# Designing a minibinder against a glycosyl hydrolase family 32 protein

Our target is a glycosyl hydrolase family 32 N-terminal domain-containing protein from the FCB group.

Target sequence: MLDTSPDSPGHVIKNGDEYLQFFSSTTRIPESQYVQRTLGIARTNDLDGSWSVDPTPMVPVEEQIENSSLYYEESINTWFLFTNHIGIEEGKEYTDAIWVYWSKDLNKWNPEHKAILLDGQNCKWSQKCIGLPSVLKTGRRLAIFYDGPGGNSTSHMKRNVGLAWLDLPLTIPTGN

Starting binder: MKIENDLSKLEVYKLDFSDKDYVYVRVEGKEYPLPKEKFKDVKTLIELGEKIVEILKETYGVD

Backbone model:
Amino acid sequence: MLDTSPDSPGHVIKNGDEYLQFFSSTTRIPESQYVQRTLGIARTNDLDGSWSVDPTPMVPVEEQIENSSLYYEESINTWFLFTNHIGIEEGKEYTDAIWVYWSKDLNKWNPEHKAILLDGQNCKWSQKCIGLPSVLKTGRRLAIFYDGPGGNSTSHMKRNVGLAWLDLPLTIPTGN
Amino acid sequence: MKIENDLSKLEVYKLDFSDKDYVYVRVEGKEYPLPKEKFKDVKTLIELGEKIVEILKETYGVD
């Protein structure tokens, strides 16, 4: 079911006695112009050994996400996975938002446990196309690096780098 | 659903590389000059981010 030819490997996360990698994957839909995009999980007990790929995606493929960057919030024992959503407009795909999923268990992700971090409502310099999140903890802040072409463009050319700051500790969104 | 109000301090901007000598990084409304020289060996977005965070912390005490 899941395509085992990952588009981009994520960085390695230790989870107990095993190592995990979240990776971007695509699934072809027969006779469709679209490819479903998702995240897969690969596992190993030995970094120099072979990796096994989970047979199902992290969340249902209908979520249409790619790329991942994870942060563990110790104060609430919760993993936050930053990703980009793939939107479609007039038959064209583009990264249209940064989403975040959360879970207390790296092996178990509920697609209802998610929120929008950035989209055209709060990213004024690139209102339509926003993607490729990479998060880094500072002392009391989380830096979120991302990209976009600027304005209302969905172009894949001349992608600029954006920065967003979140105060730590992170909390699980209670909102709407 | 959006992350509500823990985002009230979310500062969102484009990094500006147009200056000859510096990249200016904004944190809580204050801009910090980061010498472009320190980025000469950076090849990826992840490496760029790591270097920015390093300089902010080590040179300016920004956490």
């Amino acid at each position: 079911m899941l395509d085992t030819s990952p588009d981009s490997p994520g960085h390695v996360i230790k989870n107990g006695d095993e190592y995990l990698q979240f990776f971007s994957s695509t699934t072809r839909i027969p006779e469709s112009q679209y490819v479903q995009r998702t995240l897969g999980i690969a596992r190993t007990n030995d970094l120099d050994g072979s990796w096994s790929v989970d047979p199902t995606p992290m969340v249902p493929v209908e979520e249409q996400i790619e790329n991942s960057s994870l942060y563990y919030e110790e104060s609430i024992n919760t993993w936050f996975l930053f990703t980009n959503h793939i939107g479609i407009e007039e038959g064209k795909e583009y990264t249209d938002a940064i989403w975040v999923y959360w879970s207390k268990d790296l092996n178990k992700w509920n697609p209802e446990h998610k929120a929008i971090l950035l989209d055209g409502q709060n990213c004024k310099w690139s209102q339509k196309c926003i993607g490729l999140p990479s998060v880094l903890k500072t002392g009391r802040r989380l830096a979120i690096f991302y990209d976009g072409p600027g304005g209302n463009s969905t172009s894949h050319m001349k992608r600029n780098v954006g920065l967003a700051w979140l105060d730590l500790p992170l909390t699980i969104p209670t909102g709407n | 659903m959006k992350i509500e109000n823990d985002l009230s301090k979310l500062e969102v901007y484009k990094l500006d590389f147009s200056d000859k000598d510096y990249v200016y990084v904004r944190v809580e409304g204050k801009e910090y000059p980061l010498p472009k020289e320190k980025f000469k060996d950076v090849k990826t977005l992840i490496e760029l981010g790591e270097k920015i965070v390093e300089i902010l912390k080590e040179t300016y005490g920004v956490d």

Every structure and outcome we discuss is a computed prediction, untested by experiment.

## Candidate 1

We begin with K to R at position 14 of the binder, and predicted binding is essentially unchanged. From the binder's first strand, either side chain lies against the target's W125 and N160. Both are long and positively charged, so they plausibly do the same job. The starting design remains our incumbent, the design to beat.

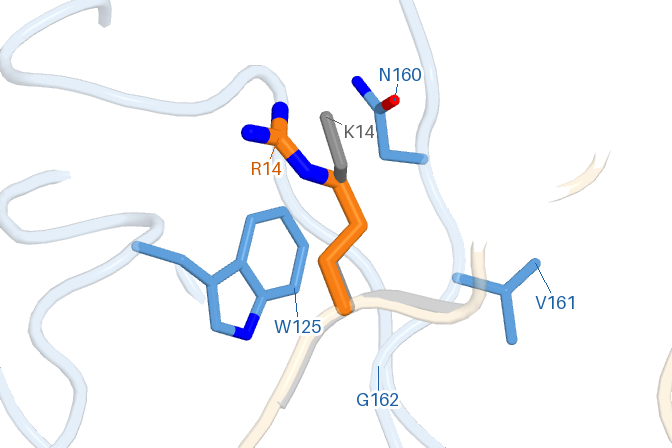
K to R at position 14, with the old side chain gray, the new one orange and target residues W125, N160, V161 and G162 blue. Here and below, any dashes link polar atoms that lie close in one sampled model; the discussion ignores those that don't recur across predictions.

## Candidate 2

Now take E to M at position 11, K to W at 14, L to E at 15 and V to H at 53. The result is a large predicted loss. This candidate cannot be placed reliably, so we have only the old contacts to go on. Binder L15 sits against target F145, V161 and L163, and binder V53 against target L136 and T138. Charged or polar groups may be costly in such greasy surroundings, but we cannot single out a mutation.

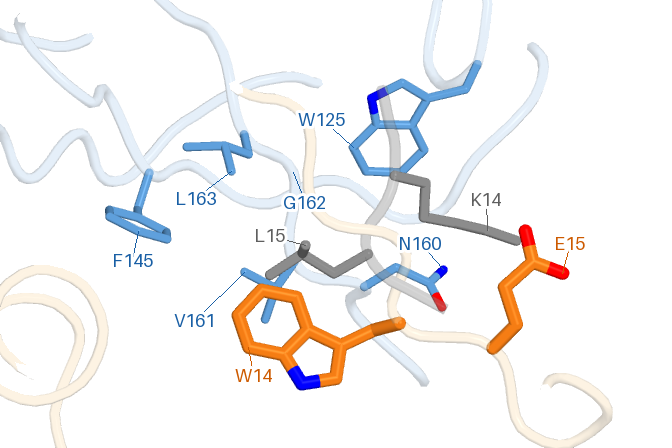
K to W at position 14 and L to E at 15, laid onto the incumbent's pose, with target W125, F145, N160, V161 and L163.

## Candidate 3

The combination of K to N at position 9, V to T at 25, L to F at 56 and D to A at 63 is computed to be strongly unfavorable. Again, no trustworthy bound structure emerges. In the incumbent, L56 rests on target W165, V25 grazes it, and the backbone of D63 hydrogen bonds with the target's T138 to R140 loop. Crowding around W165 is one possibility, though the effects cannot be separated.

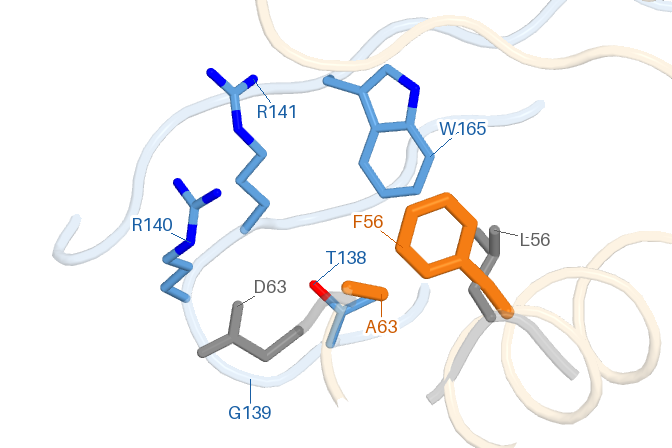
D to A at position 63 and L to F at 56, with target T138, G139, R140, R141 and W165.

## Candidate 4

Next comes I to K at position 46, in the binder's helix. Predicted binding is improved, and we have a new incumbent. The isoleucine only brushes target S134 and L136, and the lysine finds no lasting partner, so the local contacts don't explain the gain. Elsewhere, binder L7 picks up target L117, and binder Y13 shifts its packing from target L163 to W165.

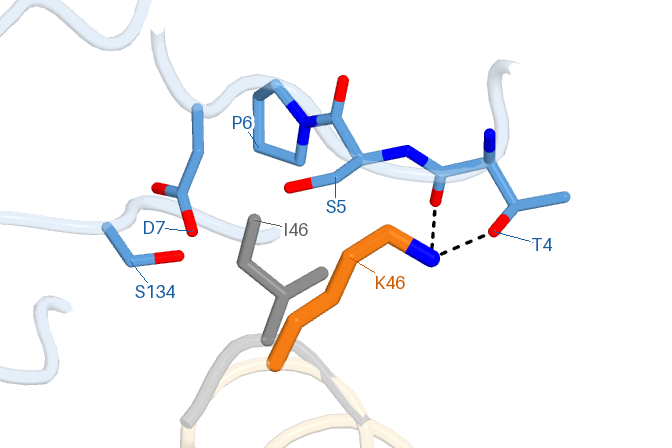
I to K at position 46, with target T4, S5, P6, D7 and S134.

## Candidate 5

With V to F at position 27, on the second strand, predicted binding is reduced. The ring meets the same target residues as the valine, R141 and W165. However, binder E28 stops packing against R141, and binder Y13 slips from W165 back to target L163. The extra bulk seems to displace its neighbors without reaching anything new.

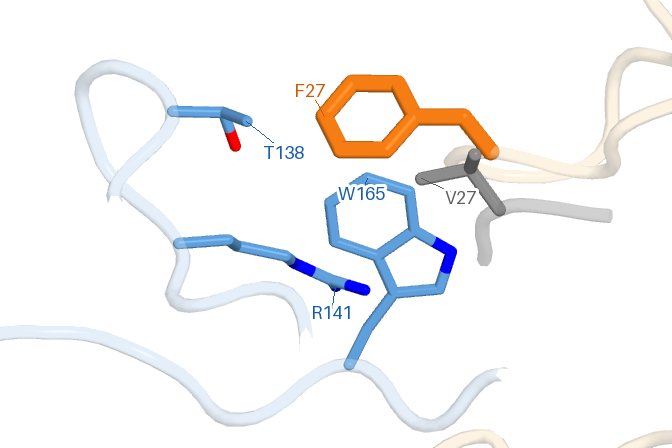
V to F at position 27, with target T138, R141 and W165.

## Candidate 6

Back on the first strand, Y to R at position 13 brings a large predicted loss. The main-chain pairing with target L163 survives, but the packing on target W165 disappears, along with backbone hydrogen bonds to target W125 and Y146. The aromatic ring probably seats this stretch of strand in a way that a flexible, charged side chain cannot.

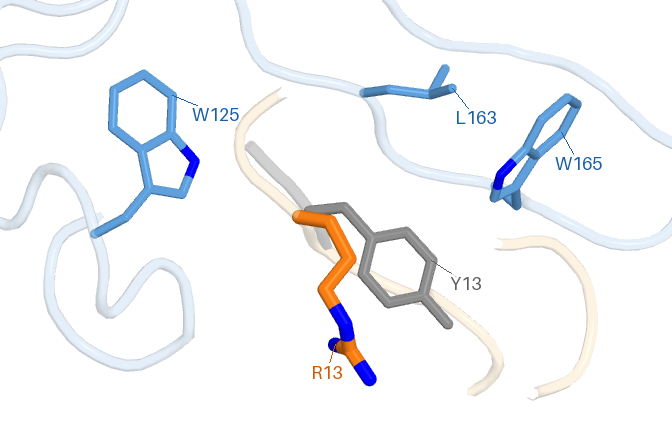
Y to R at position 13, with target W125, L163 and W165.

## Candidate 7

Here we have L to W at position 10, R to F at 26, L to I at 45 and D to Q at 63. Together they are computed to be unfavorable. Positions 10 and 26 keep their partners, and position 45 even adds target L132 and Y146. Position 63 trades backbone hydrogen bonds with target T138 and R140 for bonding to R141. A looser hold on that loop could matter, but no mutation is isolated.

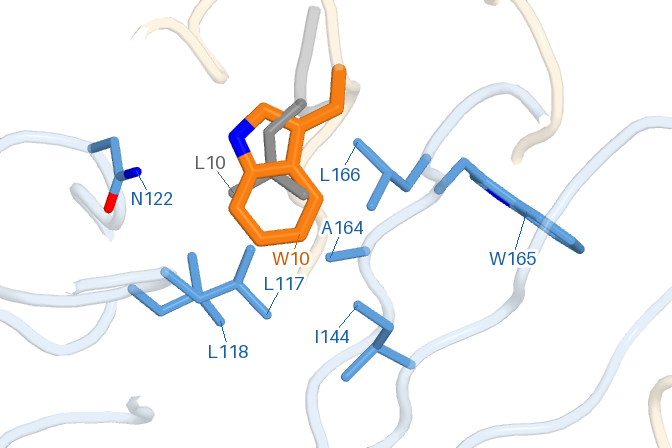
L to W at position 10, with target L117, L118, A164 and L166.

## Candidate 8

For L to Y at position 15, just past the first strand, predicted binding is sharply reduced. The leucine nestles against target V161 and L163 and pairs its backbone with V161, whereas the tyrosine candidate has no dependable placement. This hydrophobic spot may lack room for a longer ring with a polar tip.

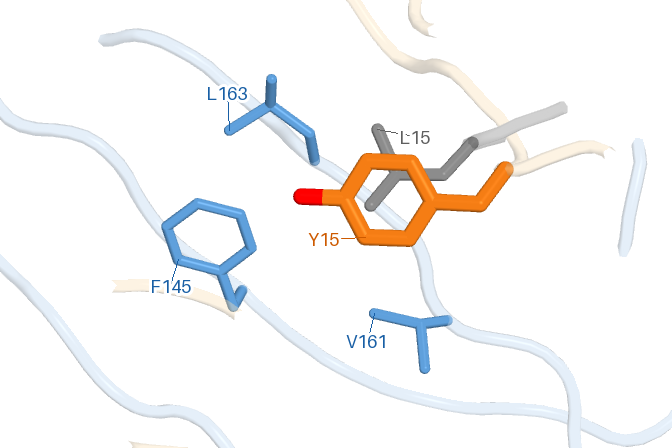
L to Y at position 15, with target F145, V161 and L163.

## Candidate 9

E to L at position 11, on the first strand, gives a predicted loss. Locally, little changes: both residues pair with the backbone of target W165 and pack against it. But binder Y13 leaves W165 for target L163 and loses its backbone bonds to target W125 and Y146. The cost may therefore be indirect, paid farther along the strand.

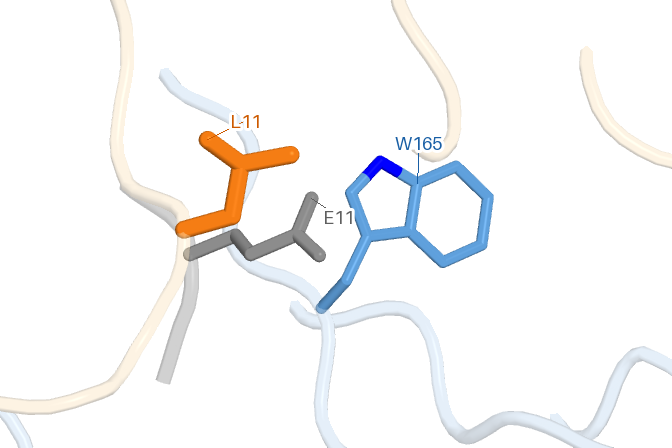
E to L at position 11, with target W165.

## Candidate 10

We move to the binder's N-terminal loop, where L to F at position 7 is computed to be favorable and is carried forward. The leucine packs only against target L117, while the phenylalanine also reaches L166 and P173. A broader nonpolar side chain presumably covers more of this hydrophobic patch, shielding it from water.

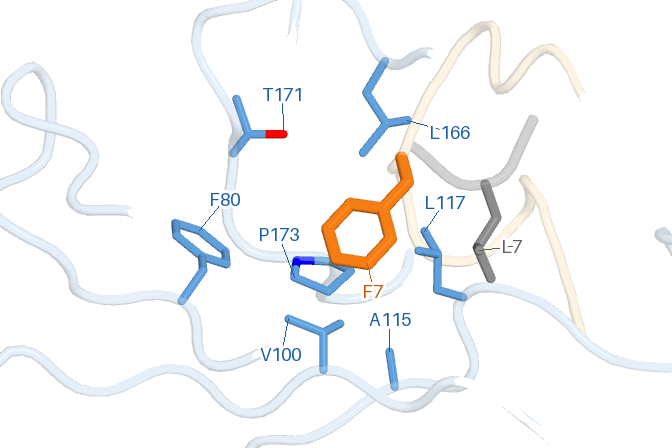
L to F at position 7, with target F80, V100, A115, L117, L166 and P173.

## Candidate 11

R to P at position 26, on the second strand, yields a predicted gain and joins the incumbent. The backbone hydrogen bond to target W165 is present before and after, so the contacts offer no explanation. Proline restricts the backbone while leaving its carbonyl free to accept a hydrogen bond, and perhaps that steadies a useful shape.

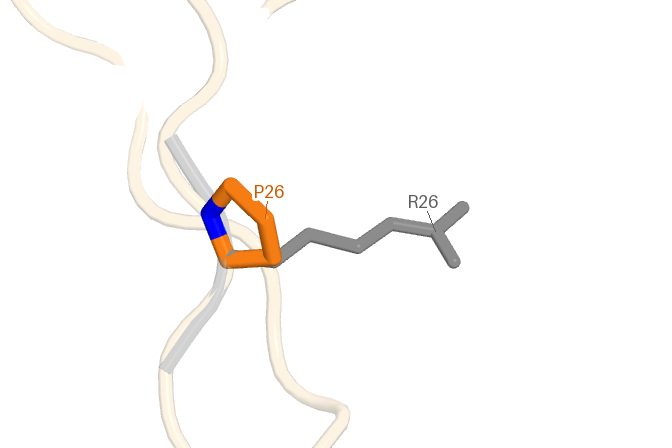
R to P at position 26, with no target residue near enough to draw.

## Candidate 12

After I to A at position 3, predicted binding is about the same, and the incumbent stays. By now this loop isoleucine only skims target T171 to T174, and alanine makes no persistent contact. Binder F7 regains its intermittent contact with target P173. There is apparently little to lose by trimming position 3.

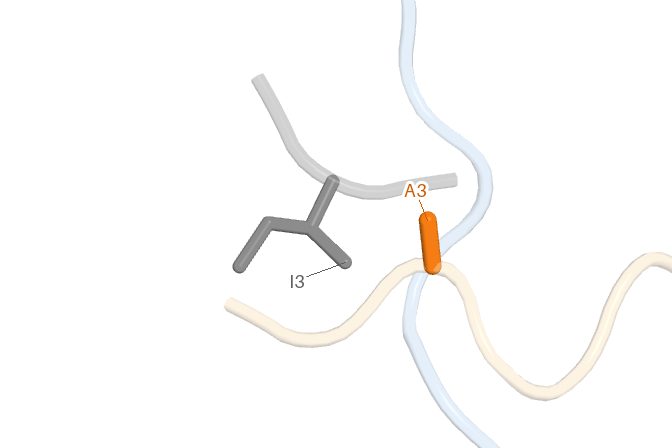
I to A at position 3, with the old binder laid onto the new pose and no target residue near enough to draw.

## Candidate 13

Consider N to S at position 5, D to K at 6, K to R at 14 and V to L at 53. Predicted binding is improved, and the whole set is carried forward.

In the helix, V53 contacts target T138 and F145, while L53 spans target L136, T138, A143 and W165. The binder's N-terminal loop also rearranges. Position 5 gives up its hydrogen bond to target T171, K6 settles on target A115 and P173, and K2 forms a salt bridge with target D167. Binder F7 exchanges target L117 and L166 for the aromatic F80 and W102.

Position 14 keeps its partners, and its mutation is neutral alone in candidate 1. The gain thus more likely comes from the helix, the loop or both.

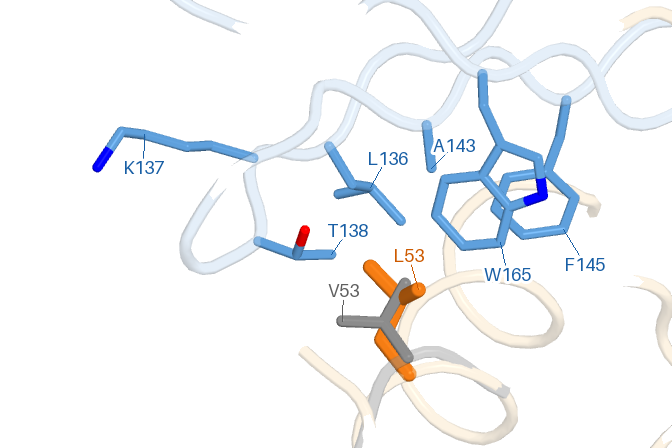
V to L at position 53, with target L136, T138, A143, F145 and W165.

## Candidate 14

L to S at position 10, on the first strand, is computed to be unfavorable. Leucine lies against target L117 and L166, whereas the small, polar serine hardly reaches W165 and L166. The binder's neighboring loop shifts too, breaking the salt bridge from its K2 to target D167. Leucine probably fills a hydrophobic space that serine cannot.

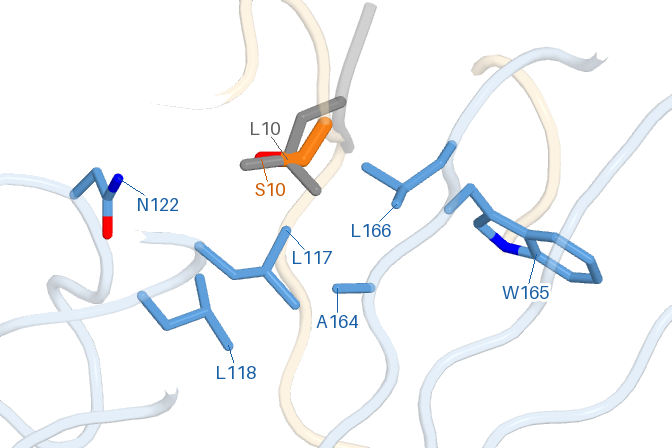
L to S at position 10, with target L117, L118, W165 and L166.

## Candidate 15

In the helix, G to F at position 49 leaves predicted binding roughly unchanged. Glycine scarcely meets the target, and the new ring reaches target S134, F145 and V161. Yet binder L45 loses target L132, F145 and Y146. One side chain appears to take over another's surface, and the incumbent keeps its glycine.

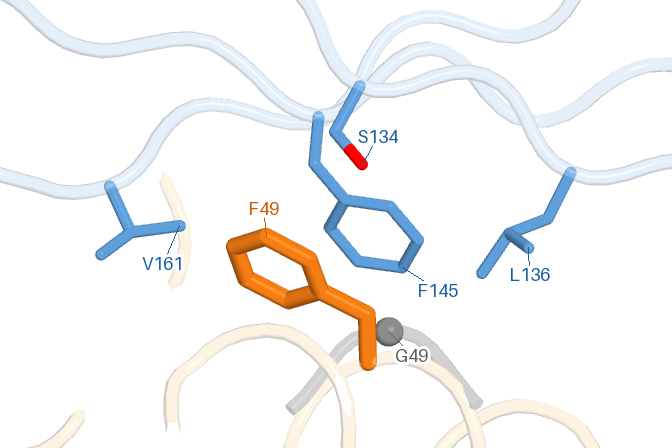
G to F at position 49, with target S134, L136, F145 and V161.

## Candidate 16

Next door, E to Q at position 50 is computed to be neutral and is not kept. Both side chains lean on target L136, suggesting that their shared shape matters more than charge. Binder D63 loses its backbone bond to target T138 at no evident cost.

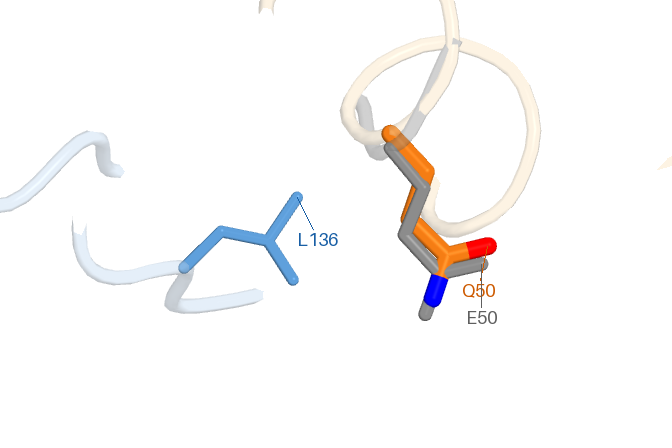
E to Q at position 50, with target L136.

## Candidate 17

With K to Y at position 9, predicted binding is essentially unchanged, so the lysine stays. Packing against target D167 is lost, but the backbone pairing with it remains. The main chain seems to do the useful work at this strand position.

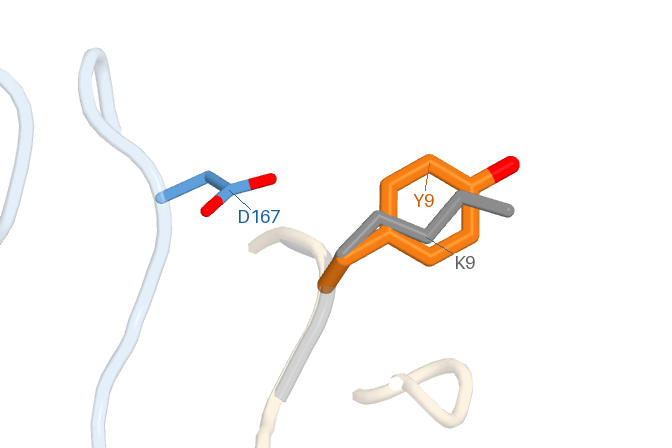
K to Y at position 9, with target D167.

## The resulting design

Our best design is candidate 13, a large predicted gain over the start, with a confidently modelled interface. It carries N to S at position 5, D to K at 6, L to F at 7, K to R at 14, R to P at 26, I to K at 46 and V to L at 53.

Final binder: MKIESKFSKLEVYRLDFSDKDYVYVPVEGKEYPLPKEKFKDVKTLKELGEKILEILKETYGVD

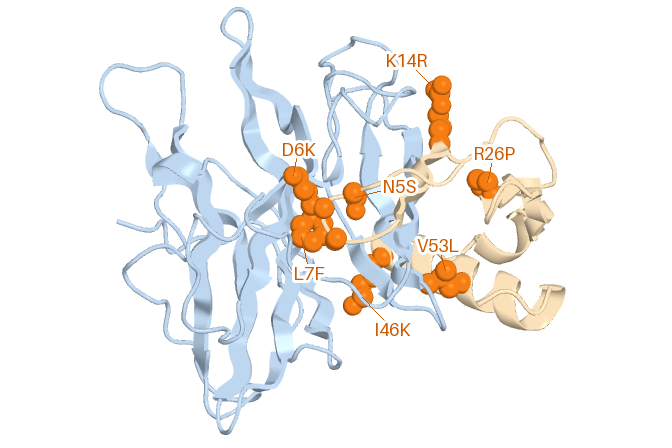
The final complex, with the target pale blue, the binder pale orange and side chains that differ from the start as orange spheres.

## What this target wants

The predictions favor a binder strand whose backbone, at positions 9, 11, 13 and 15, pairs with target D167, W165, L163 and V161. Along it, they favor leucine at 10 and 15, glutamate over leucine at 11, and tyrosine at 13 resting on target W165. That tyrosine contact appears with a predicted gain and vanishes in several predicted losses.

Around the strand, they favor hydrophobic coverage: phenylalanine at 7 for the target patch around F80, W102 and P173, and aliphatic helix residues at 45, 52, 53 and 56 over target L136, F145, V161 and W165. Proline at 26 and lysine at 46 also help, for less clear reasons. At the edges, the best model has salt bridges from binder K2 and E28 to target D167 and R141, respectively. Positions 3, 9, 14, 49 and 50 tolerate the single mutations tried.

The predictions argue against arginine at 13, a small polar residue at 10, and bulky rings at 15 or 27. Added bulk seems to pay where it reaches uncovered hydrophobic surface without pushing a neighbor off the target.